An arginine on the last helix of the S23 ribosomal protein from Bacteroidota stands out in this binding site, holding hydrogen bonds to the backbone of two loops of a 124-residue nanobody. The structures and binding outcomes described here come from computational prediction, not from experiment.

Target sequence (possibly one domain of the protein): MQNYKDLIVWQKSHLLILDIYRIARKFPKEEQYILTSQLKRACLSVVLNIVEGCGKYTDADTANFFQTSLGSIQETEYCLLLSKELEYINTEEYTQLEKSTGAIKGMLIALIKRIRDRSN

Starting nanobody: QVQLQESGGGLVQAGGSLRLSCAASGRSWGLAEMGWFRQAPGKEREFVATVNLYDDSIVYADFVKGRFTLSRDNAKNMVYLQMNSLKPEDTAVYYCGAARQLSEDHSAAYYNYWGQGTQVTVSS

In silico complex, binder last:
């Protein structure tokens, strides 16, 4: 099993969640059970799937959980884009979050490929 | 949980070539950086070449000046250092290192795992 705290992708995803929860406090109340909820669920799913994947006994299972996390980071990216276009976050906030989600996505792709290539 | 094993060192005449290999074993897919370092007697361990395992970018120390090439084979979990045009001042123990985090300055202090080292001796 991998200690998830040792992974850069976990560290960056953890920081991303903290930032998302902070900015979500200013979202309109009518979004509480729609966009705000969806954004929080998606970003939390990123980290939880990394953590669960690190606990698996086989590399194939680990890669499958990281694959689910990759889907969740893409969902997070869309929710952030929508939040910016609805003006719930400003361009500066969006640019920093987009840079963070892009880095996490790239790391997940690299980890999945690395694990699957070695499993053969 | 990661073990590193170097091979390929030895005695070579100035101007010659050597190829160092580093085999990583254990659960190594979570590593962020690997690299080659060297240590001459009485000196600190200095970086030679490093690779970012997320984007495959490689950085060489200034003294390399195109003489050494780092490469890797992910399927075999191997990192190589092809050393050409060797000079007597390249004489050192060469270490394979691996880090869980990306280093900012390629310092040995960022590295979590080390091999036993392989001696490279370049005669004049």
């Amino acid at each position: 099993m991998q200690n998830y705290k040792d992974l850069i992708v976990w560290q960056k995803s953890h920081l991303l969640i903290l930032d998302i929860y902070r900015i979500a406090r200013k979202f309109p109340k009518e979004e509480q059970y729609i966009l705000t909820s969806q954004l929080k669920r998606a970003c939390l799913s990123v980290v939880l799937n990394i953590v669960e994947g690190c606990g698996k006994y086989t590399d194939a299972d680990t890669a499958n959980f990281f694959q689910t996390s990759l889907g969740s980071i893409q969902e997070t990216e869309y929710c952030l884009l929508l939040s910016k276009e609805l003006e719930y976050i400003n361009t500066e906030e969006y640019t920093q979050l987009e840079k963070s989600t892009g880095a996490i996505k790239g790391m997940l792709i690299a980890l999945i490929k690395r694990i699957r290539d070695r499993s053969n | 949980q990661v073990q590193l094993q170097e091979s390929g060192g030895g005695l070579v005449q100035a101007g010659g070539s050597l190829r160092l290999s580093c085999a990583a074993s254990g659960r190594s897919w979570g590593l962020a950086e690997m690299g080659w370092f060297r240590q001459a007697p009485g000196k600190e361990r200095e970086f030679v070449a490093t690779v970012n395992l997320y984007d495959d970018s490689i950085v060489y120390a200034d003294f390399v000046k195109g003489r050494f090439t780092l490469s890797r084979d992910n399927a075999k979990n191997m990192v190589y250092l092809q050393m050409n045009s060797l000079k007597p001042e390249d004489t050192a123990v060469y270490y394979c290192g691996a880090a869980r985090q990306l280093s900012e300055d390629h310092s040995a202090a960022y590295y979590n795992y080390w091999g036993q080292g392989t001696q490279v001796t370049v005669s004049s």

Numbering is sequential along each chain and follows no antibody scheme. That arginine is target Arg114. Nearby lie target Arg118, a hydrophobic surface including Phe66, Met107, Leu111 and Ile115, and the N-terminal stretch around Asp6 and Ile8. Each variant is made from the working design, the best so far, and compared with it.

## Variant 1: Trp29Ala

Trp29Ala in CDR1 brings a large predicted loss. The tryptophan packs against target Gln2, Leu7, Thr62, Phe66, Leu111, Arg114 and Ile115, whereas the alanine variant cannot be placed reliably. A methyl group probably leaves too much of this surface uncovered.

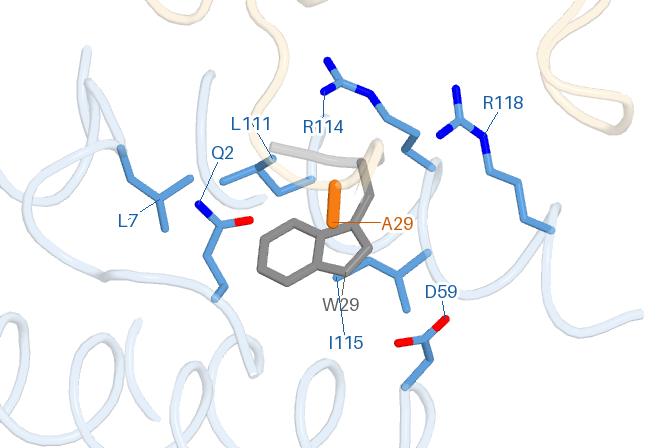
Trp29Ala laid onto the earlier design's pose near target Leu7, Leu111, Arg114 and Ile115, with the old side chain gray, the new one orange and target residues blue. Dashes in these pictures mark polar contacts in a single prediction; the text counts only contacts that most of the models share.

## Variant 2: Arg27Pro, Leu31Met, Leu53Gln

With Arg27Pro and Leu31Met in CDR1 and Leu53Gln in CDR2, the nanobody ranks worse. Arg27 hydrogen-bonds to target Thr62 and the Lys56 backbone, while proline, lacking a donor, only rests against target Gln2. Position 31 loses its backbone bond to target Arg114, though position 53 keeps its own. The missing bonds may explain the loss, but no single mutation can be blamed.

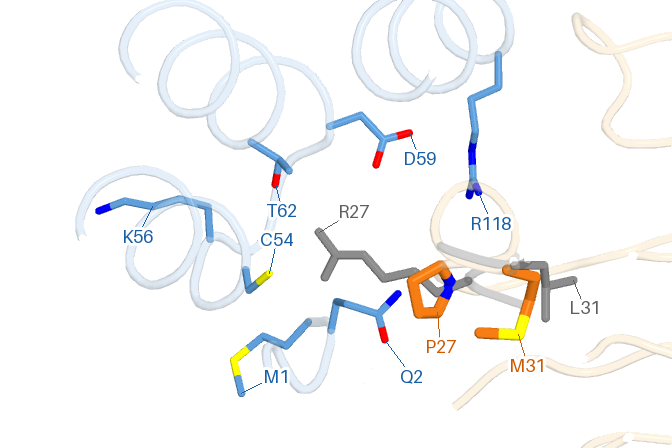
Arg27Pro and Leu31Met beside target Gln2, Lys56 and Thr62.

## Variant 3: Gly30Tyr

Gly30Tyr in CDR1 improves predicted binding. Glycine only grazes the target, whereas tyrosine packs against its Gln2. Binder Arg27 and Trp29 gain hydrogen bonds to the target's Tyr57 backbone and Asp59, respectively, although Trp29 loses packing on target Leu111 and Arg114. The benefit may come from both the added ring and a resettled loop. This becomes the working design.

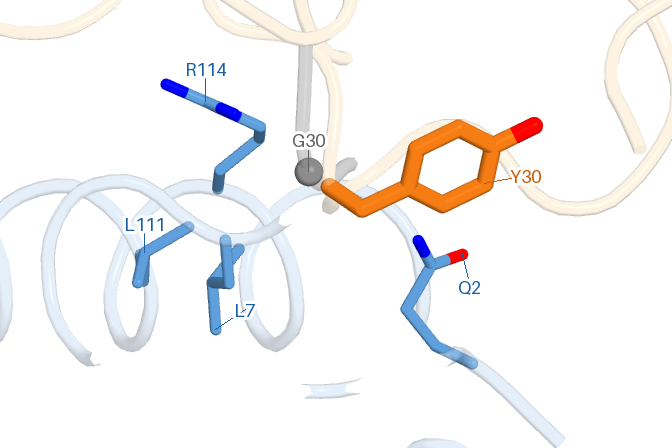
Gly30Tyr with target Gln2, Leu7, Leu111 and Arg114.

## Variant 4: Leu31Ile, Tyr54Ser, Leu102Val

Combining Leu31Ile, Tyr54Ser and Leu102Val gives a much weaker expected binder. No dependable complex emerges. In the working design, Leu31 bonds through its backbone to target Arg114, Tyr54 of CDR2 covers target Met107 and Leu111, and Leu102 of CDR3 meets target Ile8. Shrinking two packing side chains is a plausible cause, though the three effects cannot be separated.

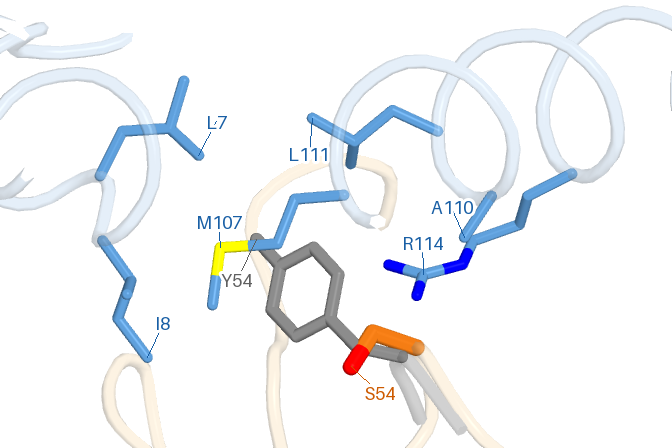
Tyr54Ser laid onto the earlier design's pose near target Ile8, Met107 and Leu111.

## Variant 5: Trp29Tyr, Arg100Leu, Tyr110Asp

Trp29Tyr, together with Arg100Leu and Tyr110Asp in CDR3, yields a predicted gain. Tyr29 keeps the packing on target Thr62, Phe66 and Ile115 and adds Leu111, giving up Gln2, Leu7 and the bond to Asp59. Binder Tyr30 now reaches target Asp6, Leu7 and Cys54, perhaps because its smaller neighbor leaves room. Leu100 lies against target Asp6 without the arginine's salt bridge, and position 110 has no lasting contact in either form. The gain belongs to the set, and all three are carried forward.

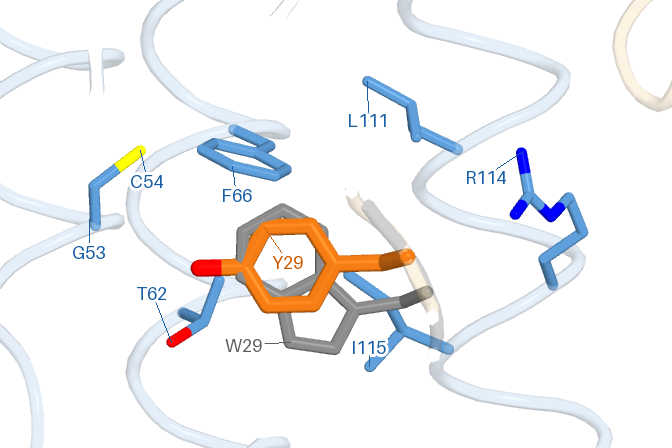
Trp29Tyr among target Thr62, Phe66, Leu111 and Ile115.

## Variant 6: Gln101Asn

Gln101Asn in CDR3 is predicted to bind far more weakly. Glutamine hydrogen-bonds to the backbone of target Asp6, but asparagine, one methylene shorter, only brushes target Ile8 and Gln11. Binder Tyr30 also loses its packing on target Asp6 and Cys54. The longer amide seems necessary to reach that backbone.

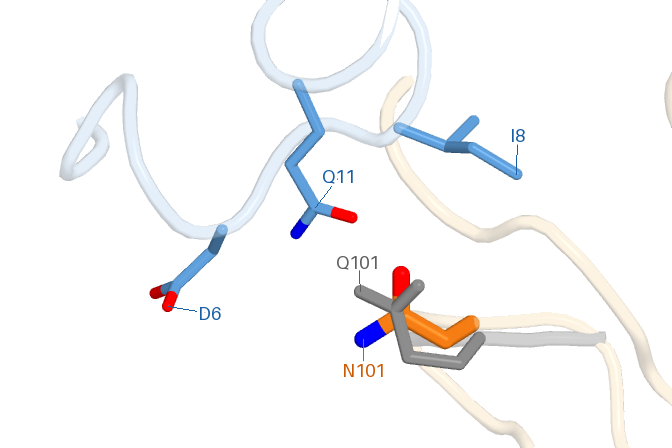
Gln101Asn near target Asp6, Ile8 and Gln11.

## Variant 7: Ala108Ser

Ala108Ser leaves predicted binding essentially unchanged. Neither residue at this CDR3 position makes steady contact with the target, so the added hydroxyl presumably has little to act on. The working design keeps alanine.

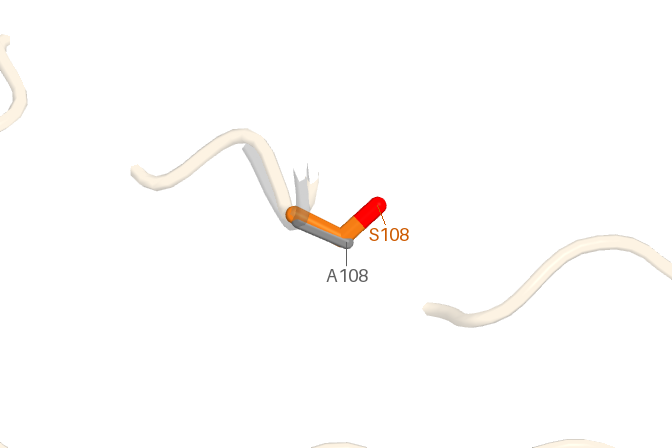
Ala108Ser, with no target residue close enough to be drawn.

## Variant 8: Ser28Thr, Gln101Asn, Leu102Pro

The combination of Ser28Thr, Gln101Asn and Leu102Pro ranks far worse. Its placement is too uncertain to read contacts from. Beforehand, Ser28 of CDR1 bonds to target Arg114 and Arg118, Gln101 holds the target's Asp6 backbone, and Leu102 skims target Ile8. Gln101Asn alone already causes a large predicted loss, so this says little about the other two.

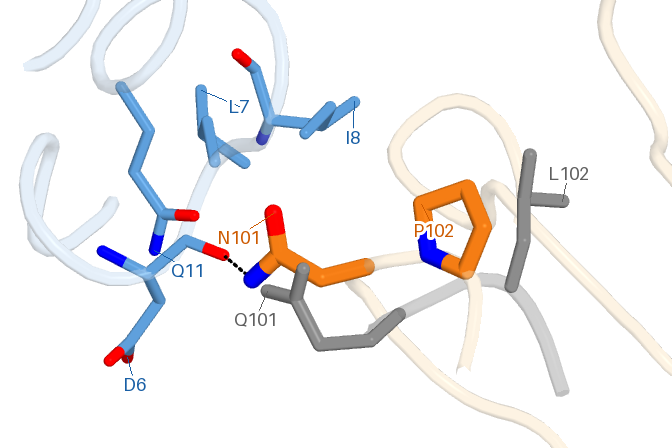
Gln101Asn and Leu102Pro beside target Asp6, Ile8 and Gln11.

## Variant 9: Arg27Gln, Leu100Tyr, Tyr113Trp

Arg27Gln, Leu100Tyr and Tyr113Trp together sharply reduce predicted binding. The nanobody finds no convincing position. The mutations alter three contacts: Arg27 with target Thr62 and the Lys56 backbone, Leu100 with target Asp6, and the hydrogen bond from Tyr113 of CDR3 to target Gln2. Shorter reach at 27 or crowding by the larger rings could each contribute.

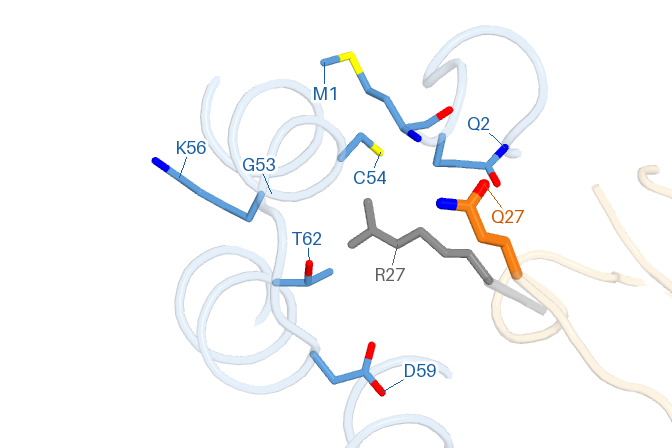
Arg27Gln near target Lys56, Asp59 and Thr62.

## Variant 10: Leu102Pro

Leu102Pro alone is a predicted loss. Proline packs on target Ile8, which leucine hardly reaches, and binder Gln101 gains a bond to target Gln11. However, binder Ala32 and Leu53 lose their packing on target Ile8 and Arg114, respectively. Proline's constrained backbone may shift the fit of the loops.

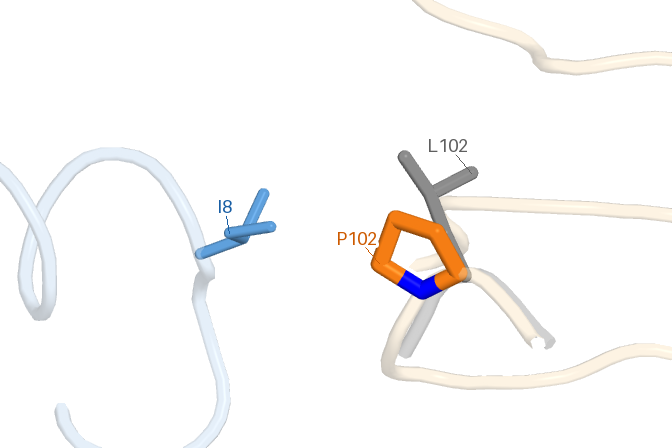
Leu102Pro beside target Ile8.

## Variant 11: Leu102Phe

With Leu102Phe, the nanobody is predicted to bind more tightly. The ring packs against target Ile8 and Met107, where leucine offers only a glancing touch on Ile8, and framework Asn74 gains a hydrogen bond to target Arg118. A broad, flat side chain appears to suit this hydrophobic patch. Phe102 joins the working design.

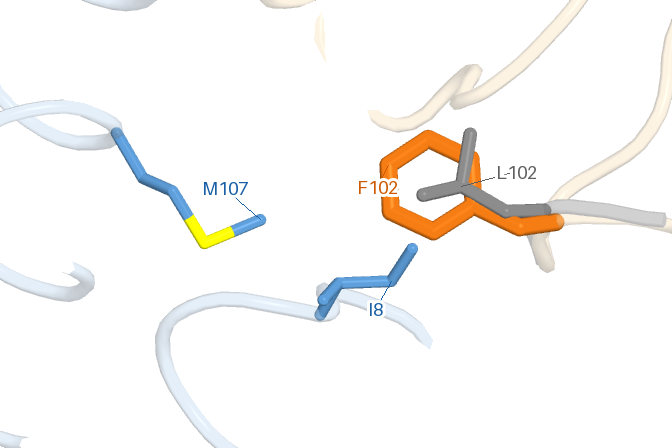
Leu102Phe with target Ile8 and Met107.

## Variant 12: Ser28Glu

Ser28Glu ranks about level with the working design. Glutamate forms a salt bridge with target Arg118, replacing serine's hydrogen bond to that residue. The backbone bond to target Arg114 disappears, as does a bond from binder Asn74 to Arg118. These changes may cancel, and serine stays.

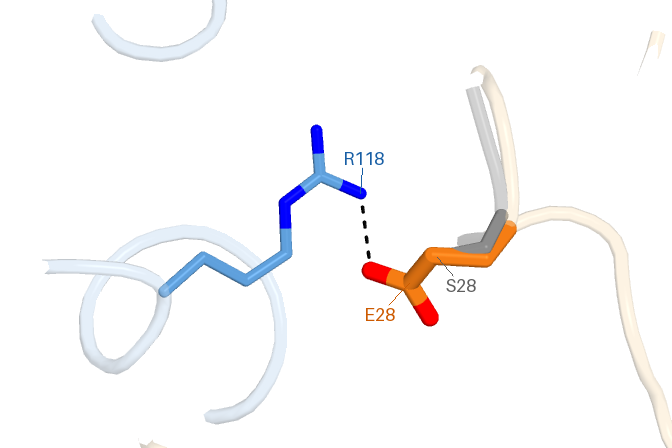
Ser28Glu beside target Arg118.

## Variant 13: Tyr54Leu

A large predicted loss follows from Tyr54Leu. Tyrosine lies against target Met107 and Leu111, but leucine gives no trustworthy binding geometry. Hydrophobicity alone seems insufficient here, and tyrosine's shape, length or hydroxyl may be needed.

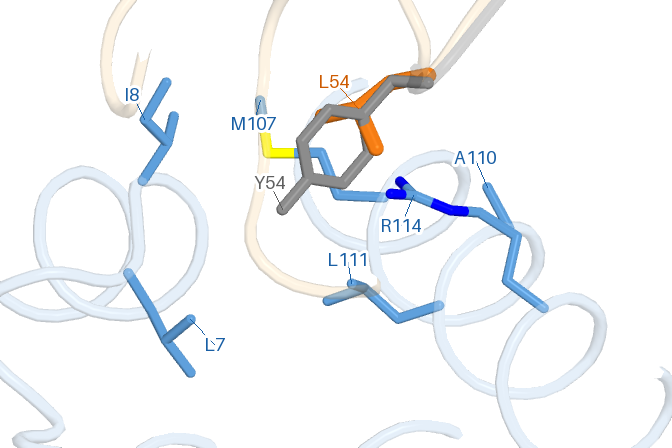
Tyr54Leu near target Ile8, Met107 and Leu111.

## Variant 14: Ser28Gly, Tyr29Glu, Leu100Gly

The variant carrying Ser28Gly, Tyr29Glu and Leu100Gly is expected to be a far weaker binder. It has no well-defined pose. The glycines remove the side chains that meet target Arg118 and Asp6, while glutamate puts a charge where a ring covered target Phe66, Leu111 and Ile115. Losing that ring is a likely contributor, given Trp29Ala, but is not isolated here.

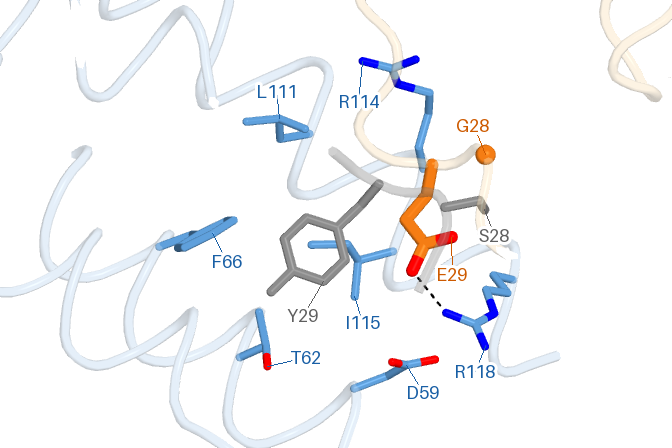
Tyr29Glu and Ser28Gly near target Phe66, Leu111, Ile115 and Arg118.

## Variant 15: Phe102Tyr

Predicted binding is about the same after Phe102Tyr. Tyrosine keeps the packing on target Ile8 but not on Met107, suggesting that an aromatic ring against Ile8 matters more than the methionine contact. Phenylalanine is retained.

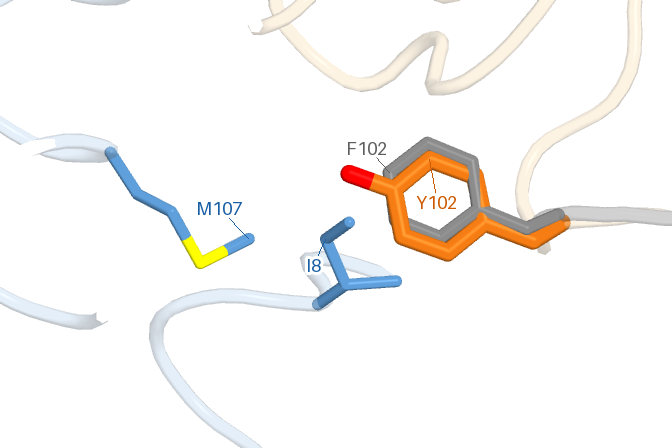
Phe102Tyr with target Ile8 and Met107.

## Variant 16: Tyr54Phe

Tyr54Phe reduces predicted binding. Both rings pack on target Met107 and Leu111, so the contacts do not explain the difference. The hydroxyl appears to contribute, although the ring alone fares better than leucine does.

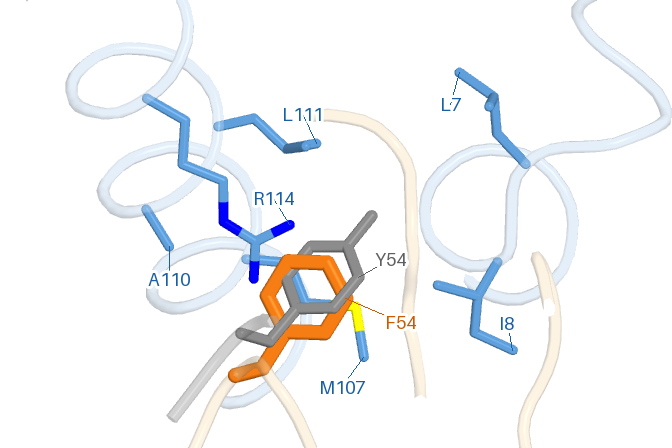
Tyr54Phe beside target Met107 and Leu111.

## Variant 17: Gln101Tyr

Gln101Tyr ranks worse. Tyrosine packs on target Ile8 and Gln11 and hydrogen-bonds to Gln11, but gives up glutamine's bond to the target's Asp6 backbone. Both replacements tried here lose that bond, and tyrosine's new contacts may explain why its predicted loss is smaller than asparagine's.

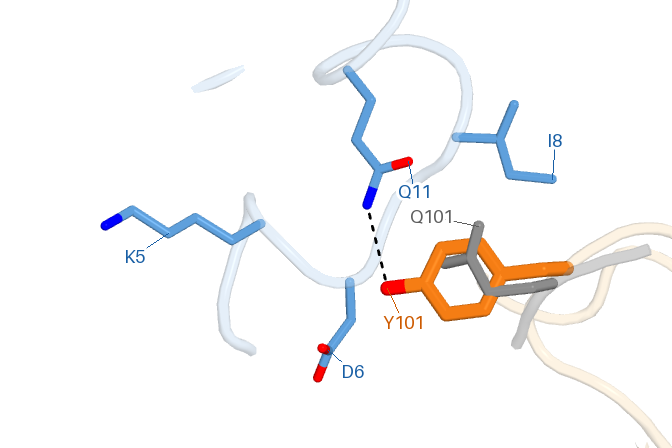
Gln101Tyr near target Asp6, Ile8 and Gln11.

## The final design

The best design is variant 11, carrying Trp29Tyr, Gly30Tyr, Arg100Leu, Leu102Phe and Tyr110Asp. It ranks far better than the starting nanobody, and its interface is predicted with confidence.

Final sequence: QVQLQESGGGLVQAGGSLRLSCAASGRSYYLAEMGWFRQAPGKEREFVATVNLYDDSIVYADFVKGRFTLSRDNAKNMVYLQMNSLKPEDTAVYYCGAALQFSEDHSAADYNYWGQGTQVTVSS

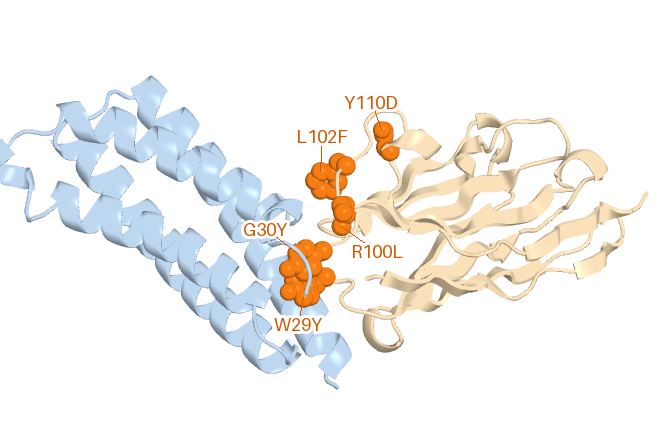
The whole final complex, with the target pale blue, the binder pale orange and side chains that differ from the start as orange spheres.

## What this target wants

The predictions favor aromatic side chains at four binder positions: tyrosine or tryptophan at 29 against target Phe66 and Ile115, tyrosine at 30 along the target's N-terminal stretch, tyrosine specifically at 54 over target Met107 and Leu111, and phenylalanine or tyrosine at 102 against target Ile8.

They also favor Gln101 for its reach to the target's Asp6 backbone. Arg27 looks worth keeping, though it is only ever changed alongside other residues. In the final model, target Arg114 bonds to the binder backbone at 28, 29, 31 and 53, while target Arg118 bonds to binder Ser28, Asn74 and Asn77.

The models argue against stripping the ring from 29, replacing Tyr54 or Gln101 even conservatively, and placing proline at 102. Salt bridges offer no clear predicted advantage: adding one at 28 changes little, and the one at 100 is lost in a variant that ranks better.